Changing a minibinder against phosphopantetheine adenylyltransferase

The target is phosphopantetheine adenylyltransferase from Chloroflexota.

Target sequence: MVRAVFPGTFDPIHYGHIDIAKRAARLFDEVVVAVYDKPLKKLLFSPETRIALAKKTLNGLDNIRITGYSGLTVDFCHEIDAQVIVRGLRVFSDFEYEFRIALANHSLAPNIEVVALITNKKRIRKYYLERFIHGYTASRRSPGRTF

Starting binder sequence: GEEEREEAIDKLSTLLTAAMIVAQAQAGGDDSPVIRQSHQNVLEQAQELEEEIKDNPELAGIVAAVRKLIAAAKAPRISQDDVVDVRKDLLKEL

Predicted starting complex, target first:
């Protein structure tokens, strides 16, 4: 069994996050979407709201679960017996940043792999904006109340 | 440049998603402190984005869209129609 962690702020979860989470769910036995719950002044939503939005958006995916975490991502991976950290790679400038993050994580926890999923952010952004999806979640649920 | 433009589009896209979430909650009657804070956060971050890009003539279309969002977020409730209008403007920039 391979458990992957997809960490992020998710403020709120959007098109790029949904794409990565779905693709990771096809590659690994379980994906934990790990919402960093540390408060920051530039956040749009509270930690509780960001988790609730992620749960609603990714509802219906059998092997995805959502939880909050704090501290180092590698420590969280150890807590839940996860072997992989999933990151998104959208543009070349992301590569240098993501490479530095992967090196740091590997130095701290050599037994945890960092996997970067490549995405065409322009096409995915346009797709979701054209449909105006808060939306277009794996379950295709009506938007209803978001909280 | 192109990187600055992409960053502005990404920021505006995120703000539009958040604005619609707030607008739908408000339309459903949610006036809780959590929603009021998120509404204020949308306004403040839209104002920050406008300040970051207002002097770049290459981003004039994006600046205009951000200003429409600011105007929408200054209302006591964010209108879903106003958010849709800003989205249409952003789509022209893609």
């Amino acid at each position: 069994m391979v458990r992957a962690v997809f960490p992020g702020t998710f403020d709120p979860i959007h098109y790029g996050h949904i794409d990565i989470a779905k693709r990771a769910a096809r590659l690994f036995d379980e994906v934990v979407v790990a919402v960093y719950d540390k408060p920051l002044k530039k956040l749009l939503f509270s930690p509780e709201t960001r988790i609730a939005l992620a749960k609603k958006t990714l509802n219906g995916l059998d092997n995805i679960r959502i939880t909050g975490y704090s501290g180092l991502t590698v420590d969280f991976c150890h807590e839940i017996d996860a072997q992989v950290i999933v990151r998104g790679l959208r543009v070349f400038s992301d590569f240098e940043y993501e490479f530095r993050i992967a090196l740091a994580n590997h130095s701290l926890a050599p037994n945890i792999e960092v996997v970067a999923l490549i995405t065409n952010k322009k096409r995915i952004r346009k797709y979701y904006l054209e449909r105006f999806i808060h939306g277009y979640t794996a379950s295709r649920r009506s938007p209803g109340r978001t909280f | 440049g192109e990187e600055e433009r992409e960053e502005a589009i990404d920021k505006l896209s995120t703000l539009l998603t958040a604005a619609m979430i707030v607008a739908q909650a408000q339309a459903g009657g949610d006036d809780s402190p959590v929603i009021r804070q998120s509404h204020q956060n949308v306004l403040e971050q839209a104002q920050e984005l406008e300040e970051e890009i207002k002097d770049n003539p290459e981003l004039a279309g994006i600046v205009a869209a951000v200003r429409k969002l600011i105007a929408a977020a200054k209302a006591p409730r964010i209108s879903q129609d106003d958010v849709v209008d800003v989205r249409k403007d952003l789509l022209k920039e893609l």

Every structure and verdict here comes from computation, not from measurement.

1. Q: What is the predicted binding consequence of E2W/D30Y/I35V, compared with the parent sequence, our best binder so far? A: Decline, and a large one. The candidate has no reliable placement on the target. In the parent sequence, binder E2 forms a salt bridge with target K122, which tryptophan cannot replace. Binder I35 rests on target F147, and binder D30 grazes target R145 and F147. Any of the three changes could be responsible.

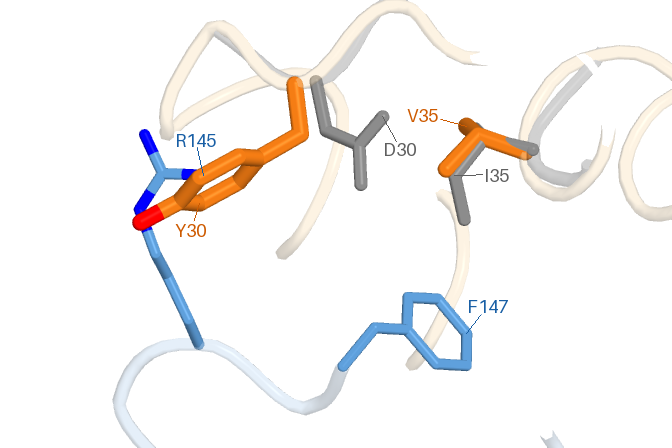
Binder changes D30Y and I35V are overlaid on the parent pose near target R145 and F147, with old side chains gray, new ones orange and target residues blue. Throughout, dashed lines are the polar contacts of just the one model drawn; the text goes by what most predictions agree on, which may be fewer bonds.

2. Q: Is I21Q/V34F/V42A expected to bind less well than the parent sequence? A: Yes, much less well, and its pose is uncertain. Binder I21 sits in a largely nonpolar patch formed by target P12, F45, L53, T146 and F147, where a polar glutamine would probably be costly to bury. Binder V34 and V42 only skim the target, though their replacements may contribute too.

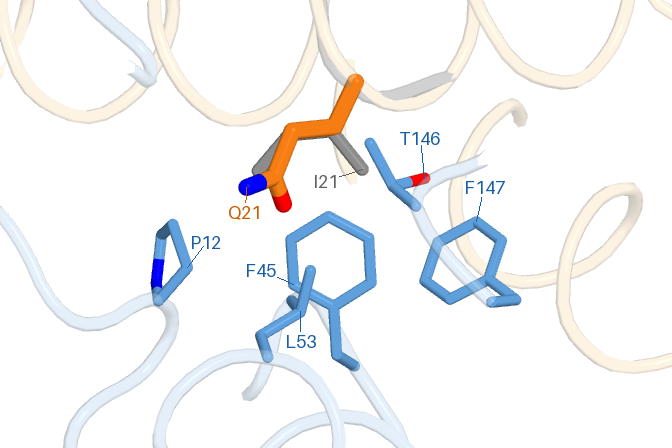
Binder I21Q is overlaid on the parent pose among target P12, F45, L53, T146 and F147.

3. Q: Would you call Q24K/Q45N/R87F a predicted gain or loss? A: Seemingly a loss. Binder F87 keeps the arginine's packing against target L129 and F132 and adds I133, but cannot hydrogen-bond to the L129 backbone. Binder K24 finds no lasting partner, and N45 still touches target L44. Binder I21 loses target F147, and new contacts with target Y136 apparently do not compensate.

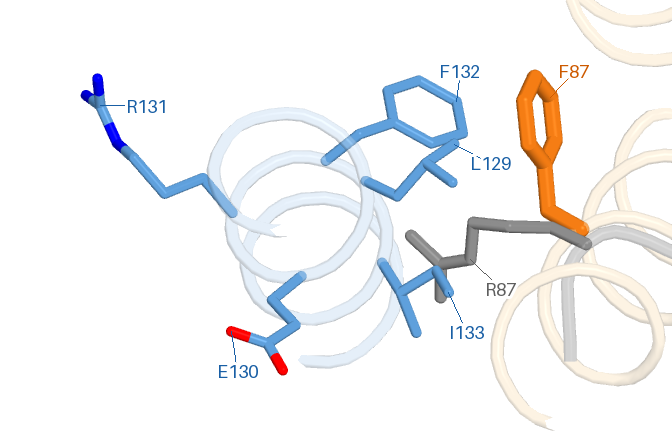
Binder R87F is shown beside target L129, F132 and I133.

4. Q: How would you classify L16F/I21M/V34A for predicted affinity: enhancing, neutral or detrimental? A: Neutral. Binder F16 settles against target L129 and F132, while M21 keeps target P12 and L53 but lets go of F45, T146 and F147. Binder A34 gives up only marginal contacts. Gains and losses may cancel, and we keep the parent sequence.

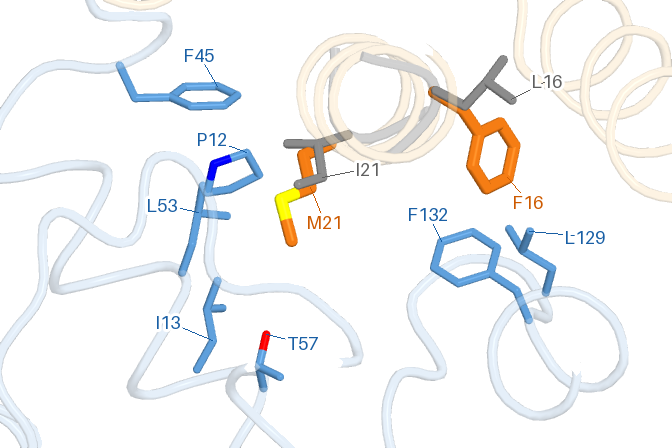
Binder I21M and L16F are shown with target P12, F45, L53, L129 and F132.

5. Q: What word describes the modelled effect of D10M/M20R/N41L on binding? A: Decline, a steep one, with no trustworthy pose. Methionine cannot reproduce binder D10's salt bridges to target K121 and R125. Arginine brings a charge where binder M20 meets target F132. Leucine lacks the amide with which binder N41 hydrogen-bonds to the backbone of target L43 and L44. Each is a plausible cause.

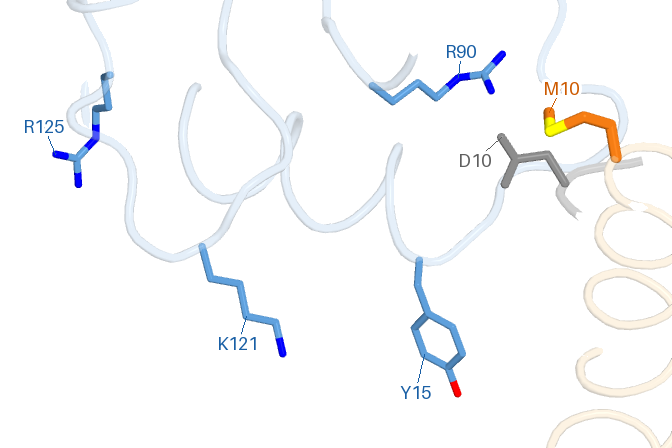
Binder D10M is shown near target R90, K121 and R125.

6. Q: Would E3V/A25S/S38N be predicted to bind more weakly than the parent sequence? A: Yes, far more weakly. Binder N38 still lies against target F45 but loses the serine's hydrogen bond to the L44 backbone, perhaps because it is too long for that geometry. Binder positions 25 and 21 both lose target F147, while V3 hardly engages the target. A new salt bridge from binder D10 to target R90 does not rescue the candidate.

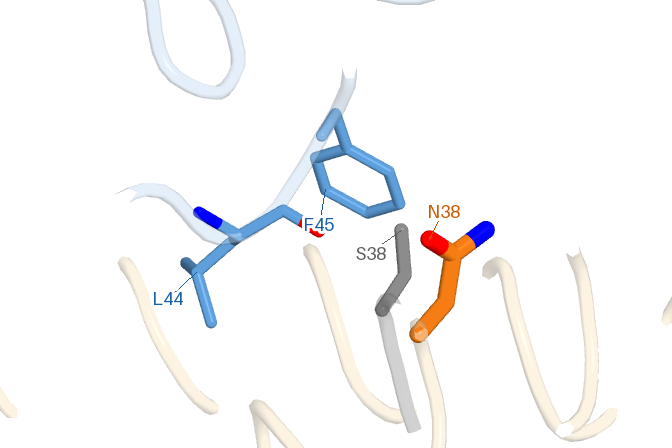
Binder S38N is shown beside target L44 and F45.

7. Q: In your view, is E6R/L15R/E48R a gain or a loss for predicted binding? A: Seemingly a heavy loss, and the pose cannot be trusted. Binder E6 pairs with target K122 and R125, and binder E48 lies near target K42, so both charge reversals probably introduce repulsion. The remaining arginine replaces binder L15, a hydrophobic partner for target L44.

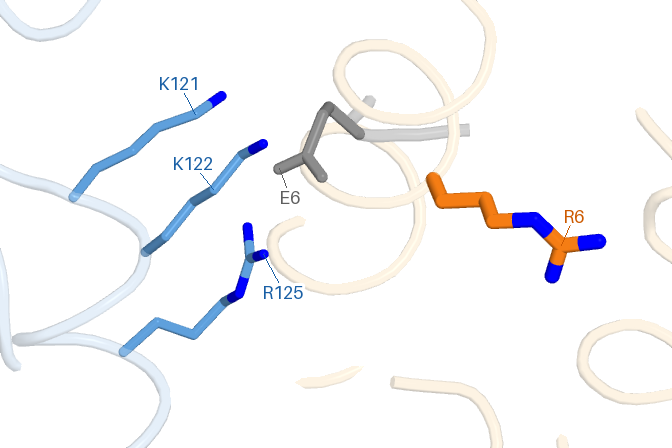
Binder E6R is overlaid on the parent pose near target K121, K122 and R125.

8. Q: Is the computed effect of V22I/V34D/Q80E on affinity enhancing, neutral or detrimental? A: Enhancing. Binder V34 only brushes target S46 and T49, whereas D34 forms a salt bridge with target R145. That is the likeliest explanation, though the change is not tested alone. Binder I22 keeps the valine's contact with target F45, and position 80 has no stable partner before or after. This candidate becomes the parent sequence.

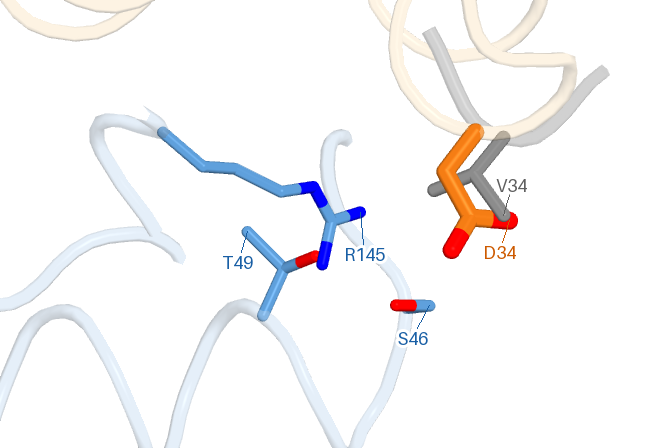
Binder V34D is shown with target S46, T49 and R145.

9. Q: What predicted effect does T17Y/P33D/Q47E have on binding? A: None, or nearly none. Binder T17 touches target P12 and hydrogen-bonds to Y128, and the tyrosine trades these contacts for packing against target Y15. Binder positions 33 and 47 stay clear of the target. The exchange looks roughly even, and the parent sequence stands.

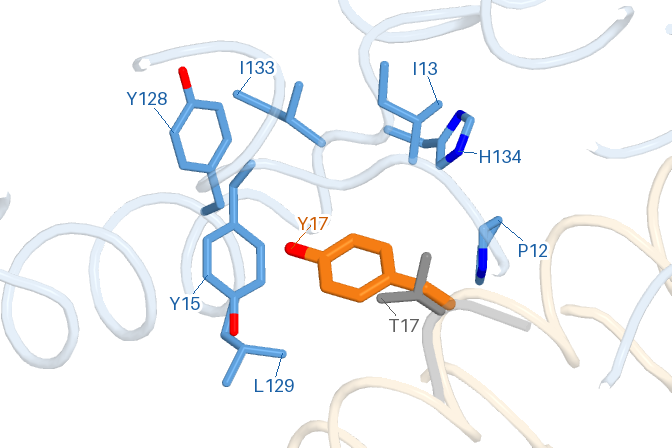
Binder T17Y is shown with target P12, Y15 and Y128.

10. Q: Should we expect I35W/E48Y/L94W to bind less well than the parent sequence? A: No, about as well. Binder W35 reaches target F45 and T49, where isoleucine only grazes F147. Binder W94 leaves target K126 for K122, R125 and L129. However, binder E6 and I9 lose contacts with target R125, and binder Y48 forfeits a salt bridge to target K42. The new packing seems merely to offset these losses, so nothing carries forward.

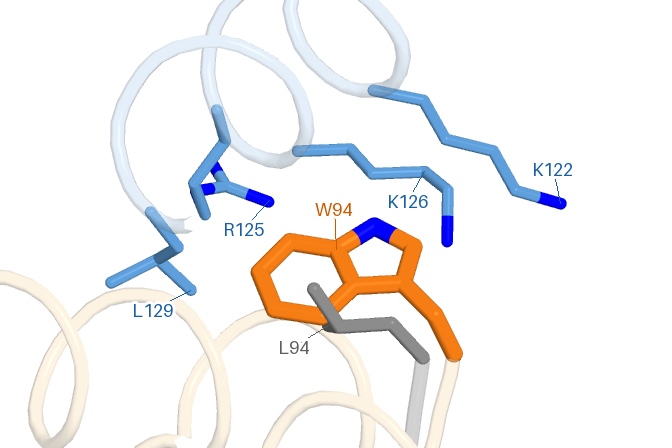
Binder L94W is shown with target K122, R125, K126 and L129.

11. Q: Would you tell me whether Q24Y/L90E/L91G is modelled as a gain or a loss? A: Seemingly a large loss. Binder L90 and L91 both cover target L129, with L91 also reaching E130 and I133. Neither glutamate nor glycine holds these contacts. Binder Y24 does find target F147, but the pose moves and binder E2 and E6 release target K122. The leucines may help hold the binder in position.

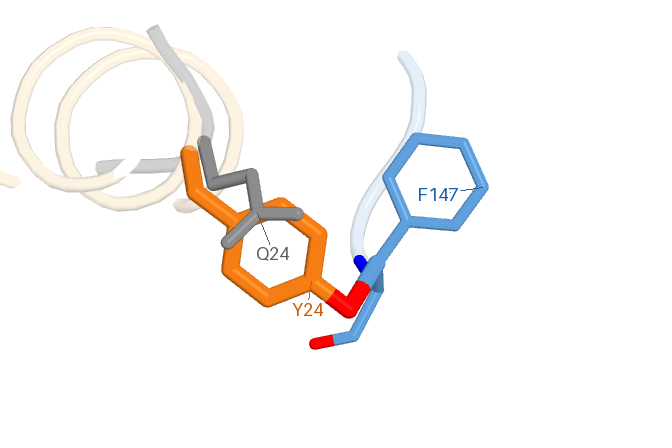
For Q24Y, the old binder is overlaid on the new pose beside target F147.

12. Q: Enhancing, neutral or detrimental: how does D10Q/I22V/L91K affect predicted affinity? A: Detrimental, strongly so. Uncharged binder Q10 gives up the salt bridges to target K121 and R125 and lies against Y128. Binder K91 retains only target L129, while V22, the starting residue restored, still meets target F45. Again the binder shifts and loses its salt bridges to target K122. Positions 10 and 91 are both suspects, each having changed in an earlier poor candidate.

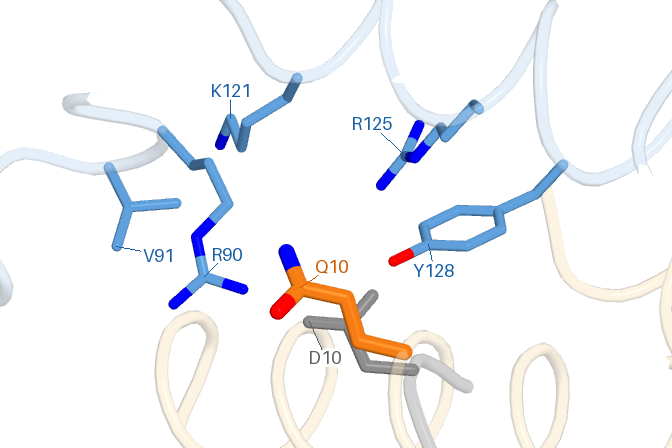
Binder D10Q is shown with target K121, R125 and Y128.

13. Q: Can you name the computed binding consequence of E6Q/I21W/S32W? A: None to speak of. Binder Q6 still touches target K122 and hydrogen-bonds to R125, which may cushion the loss of its salt bridges. Binder W21 keeps target L53 and adds K56, but leaves P12, F45 and F147. Binder W32, replacing a serine that scarcely meets the target, covers target T49 and L53 and perhaps compensates. We keep the parent sequence.

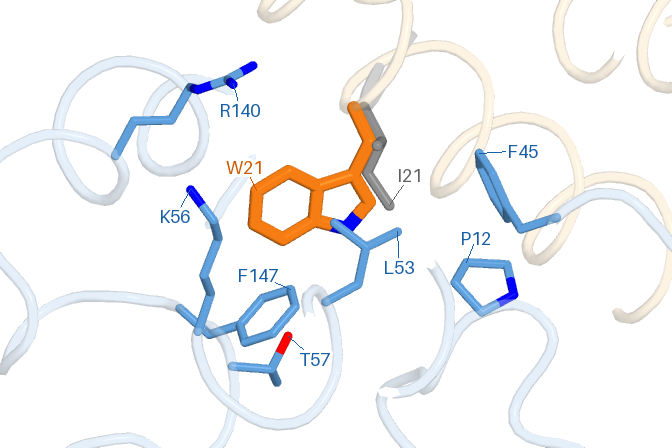
Binder I21W is shown with target P12, F45, L53, K56 and F147.

14. Q: Is S13D/T17Y/E51D predicted to bind less well than the parent sequence? A: No, it is predicted to bind better. Binder S13 simply leans on target R125, whereas D13 forms a salt bridge with it and hydrogen-bonds to target Y15. Binder Y17 keeps the threonine's packing on target P12 and Y128 and adds H14, Y15 and F147. Position 51 stays out of contact. Since T17Y brought no gain in candidate 9, the aspartate may help the ring settle, though neither change is isolated. All three carry forward.

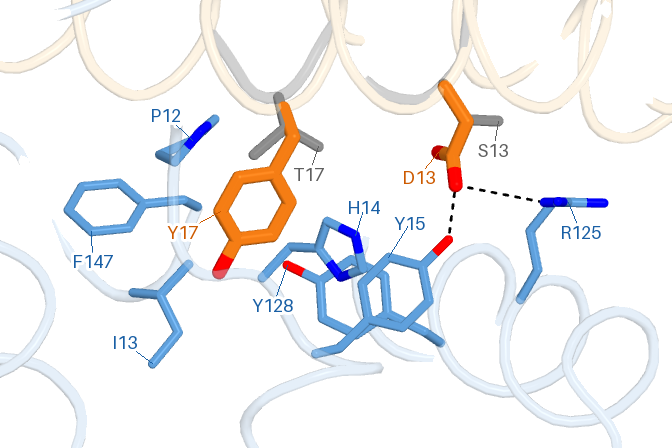
Binder T17Y and S13D are shown with target P12, H14, Y15, R125, Y128 and F147.

15. Q: Do the predictions make E2I/D34F/L90S a gain or a loss? A: Seemingly a severe loss. Binder I2 cannot pair with target K122, and binder S90 drops the contact with target L129. In this parent sequence, binder D34 hydrogen-bonds to target S46 and T49, but phenylalanine merely rests on S46. The pose shifts, and binder E6 and D13 lose polar contacts too. The blame cannot be assigned to one change.

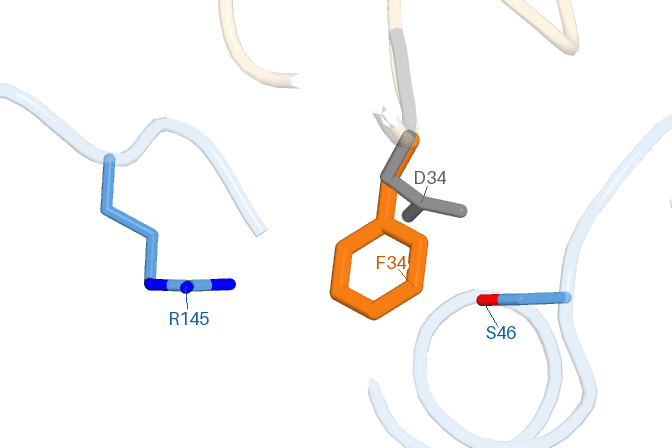
For D34F, the old binder is overlaid on the new pose near target S46 and R145.

The best design is candidate 14, carrying S13D/T17Y/V22I/V34D/E51D/Q80E. It has a confidently modelled interface and is predicted to bind far better than the starting binder.

Final binder sequence: GEEEREEAIDKLDTLLYAAMIIAQAQAGGDDSPDIRQSHQNVLEQAQELEDEIKDNPELAGIVAAVRKLIAAAKAPRISEDDVVDVRKDLLKEL

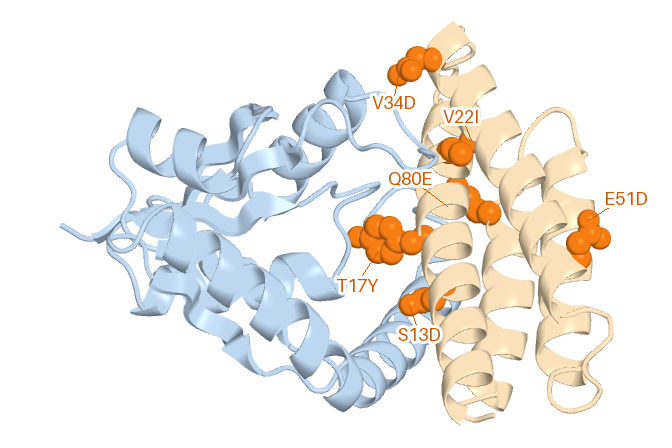
The final complex shows the target in pale blue, the binder in pale orange and side chains that differ from the start as orange spheres.

What does this target want? Because the changes came in groups, each preference is an inference. The predictions favor acidic side chains at binder positions 2, 6, 10 and 13, facing target R90, K121, K122 and R125, although glutamine is tolerated at 6. They favor nonpolar side chains at 15, 18, 20, 21 and 22 against target P12, L44, F45, L53, F132 and F147, with tyrosine at 17 when aspartate occupies 13.

Among the polar contacts, they favor binder D34 beside target S46, T49 and R145, and binder S38 and N41 bonding to the backbone of target L43 and L44. Binder R87, L90 and L91 suit the target helix around L129.

The predictions argue against positive charge facing the target's basic residues, polar replacements at binder 15, 20 or 21, phenylalanine at 34, and small or charged residues at 90 and 91. Added aromatic bulk that comes with the loss of existing contacts brings no predicted gain.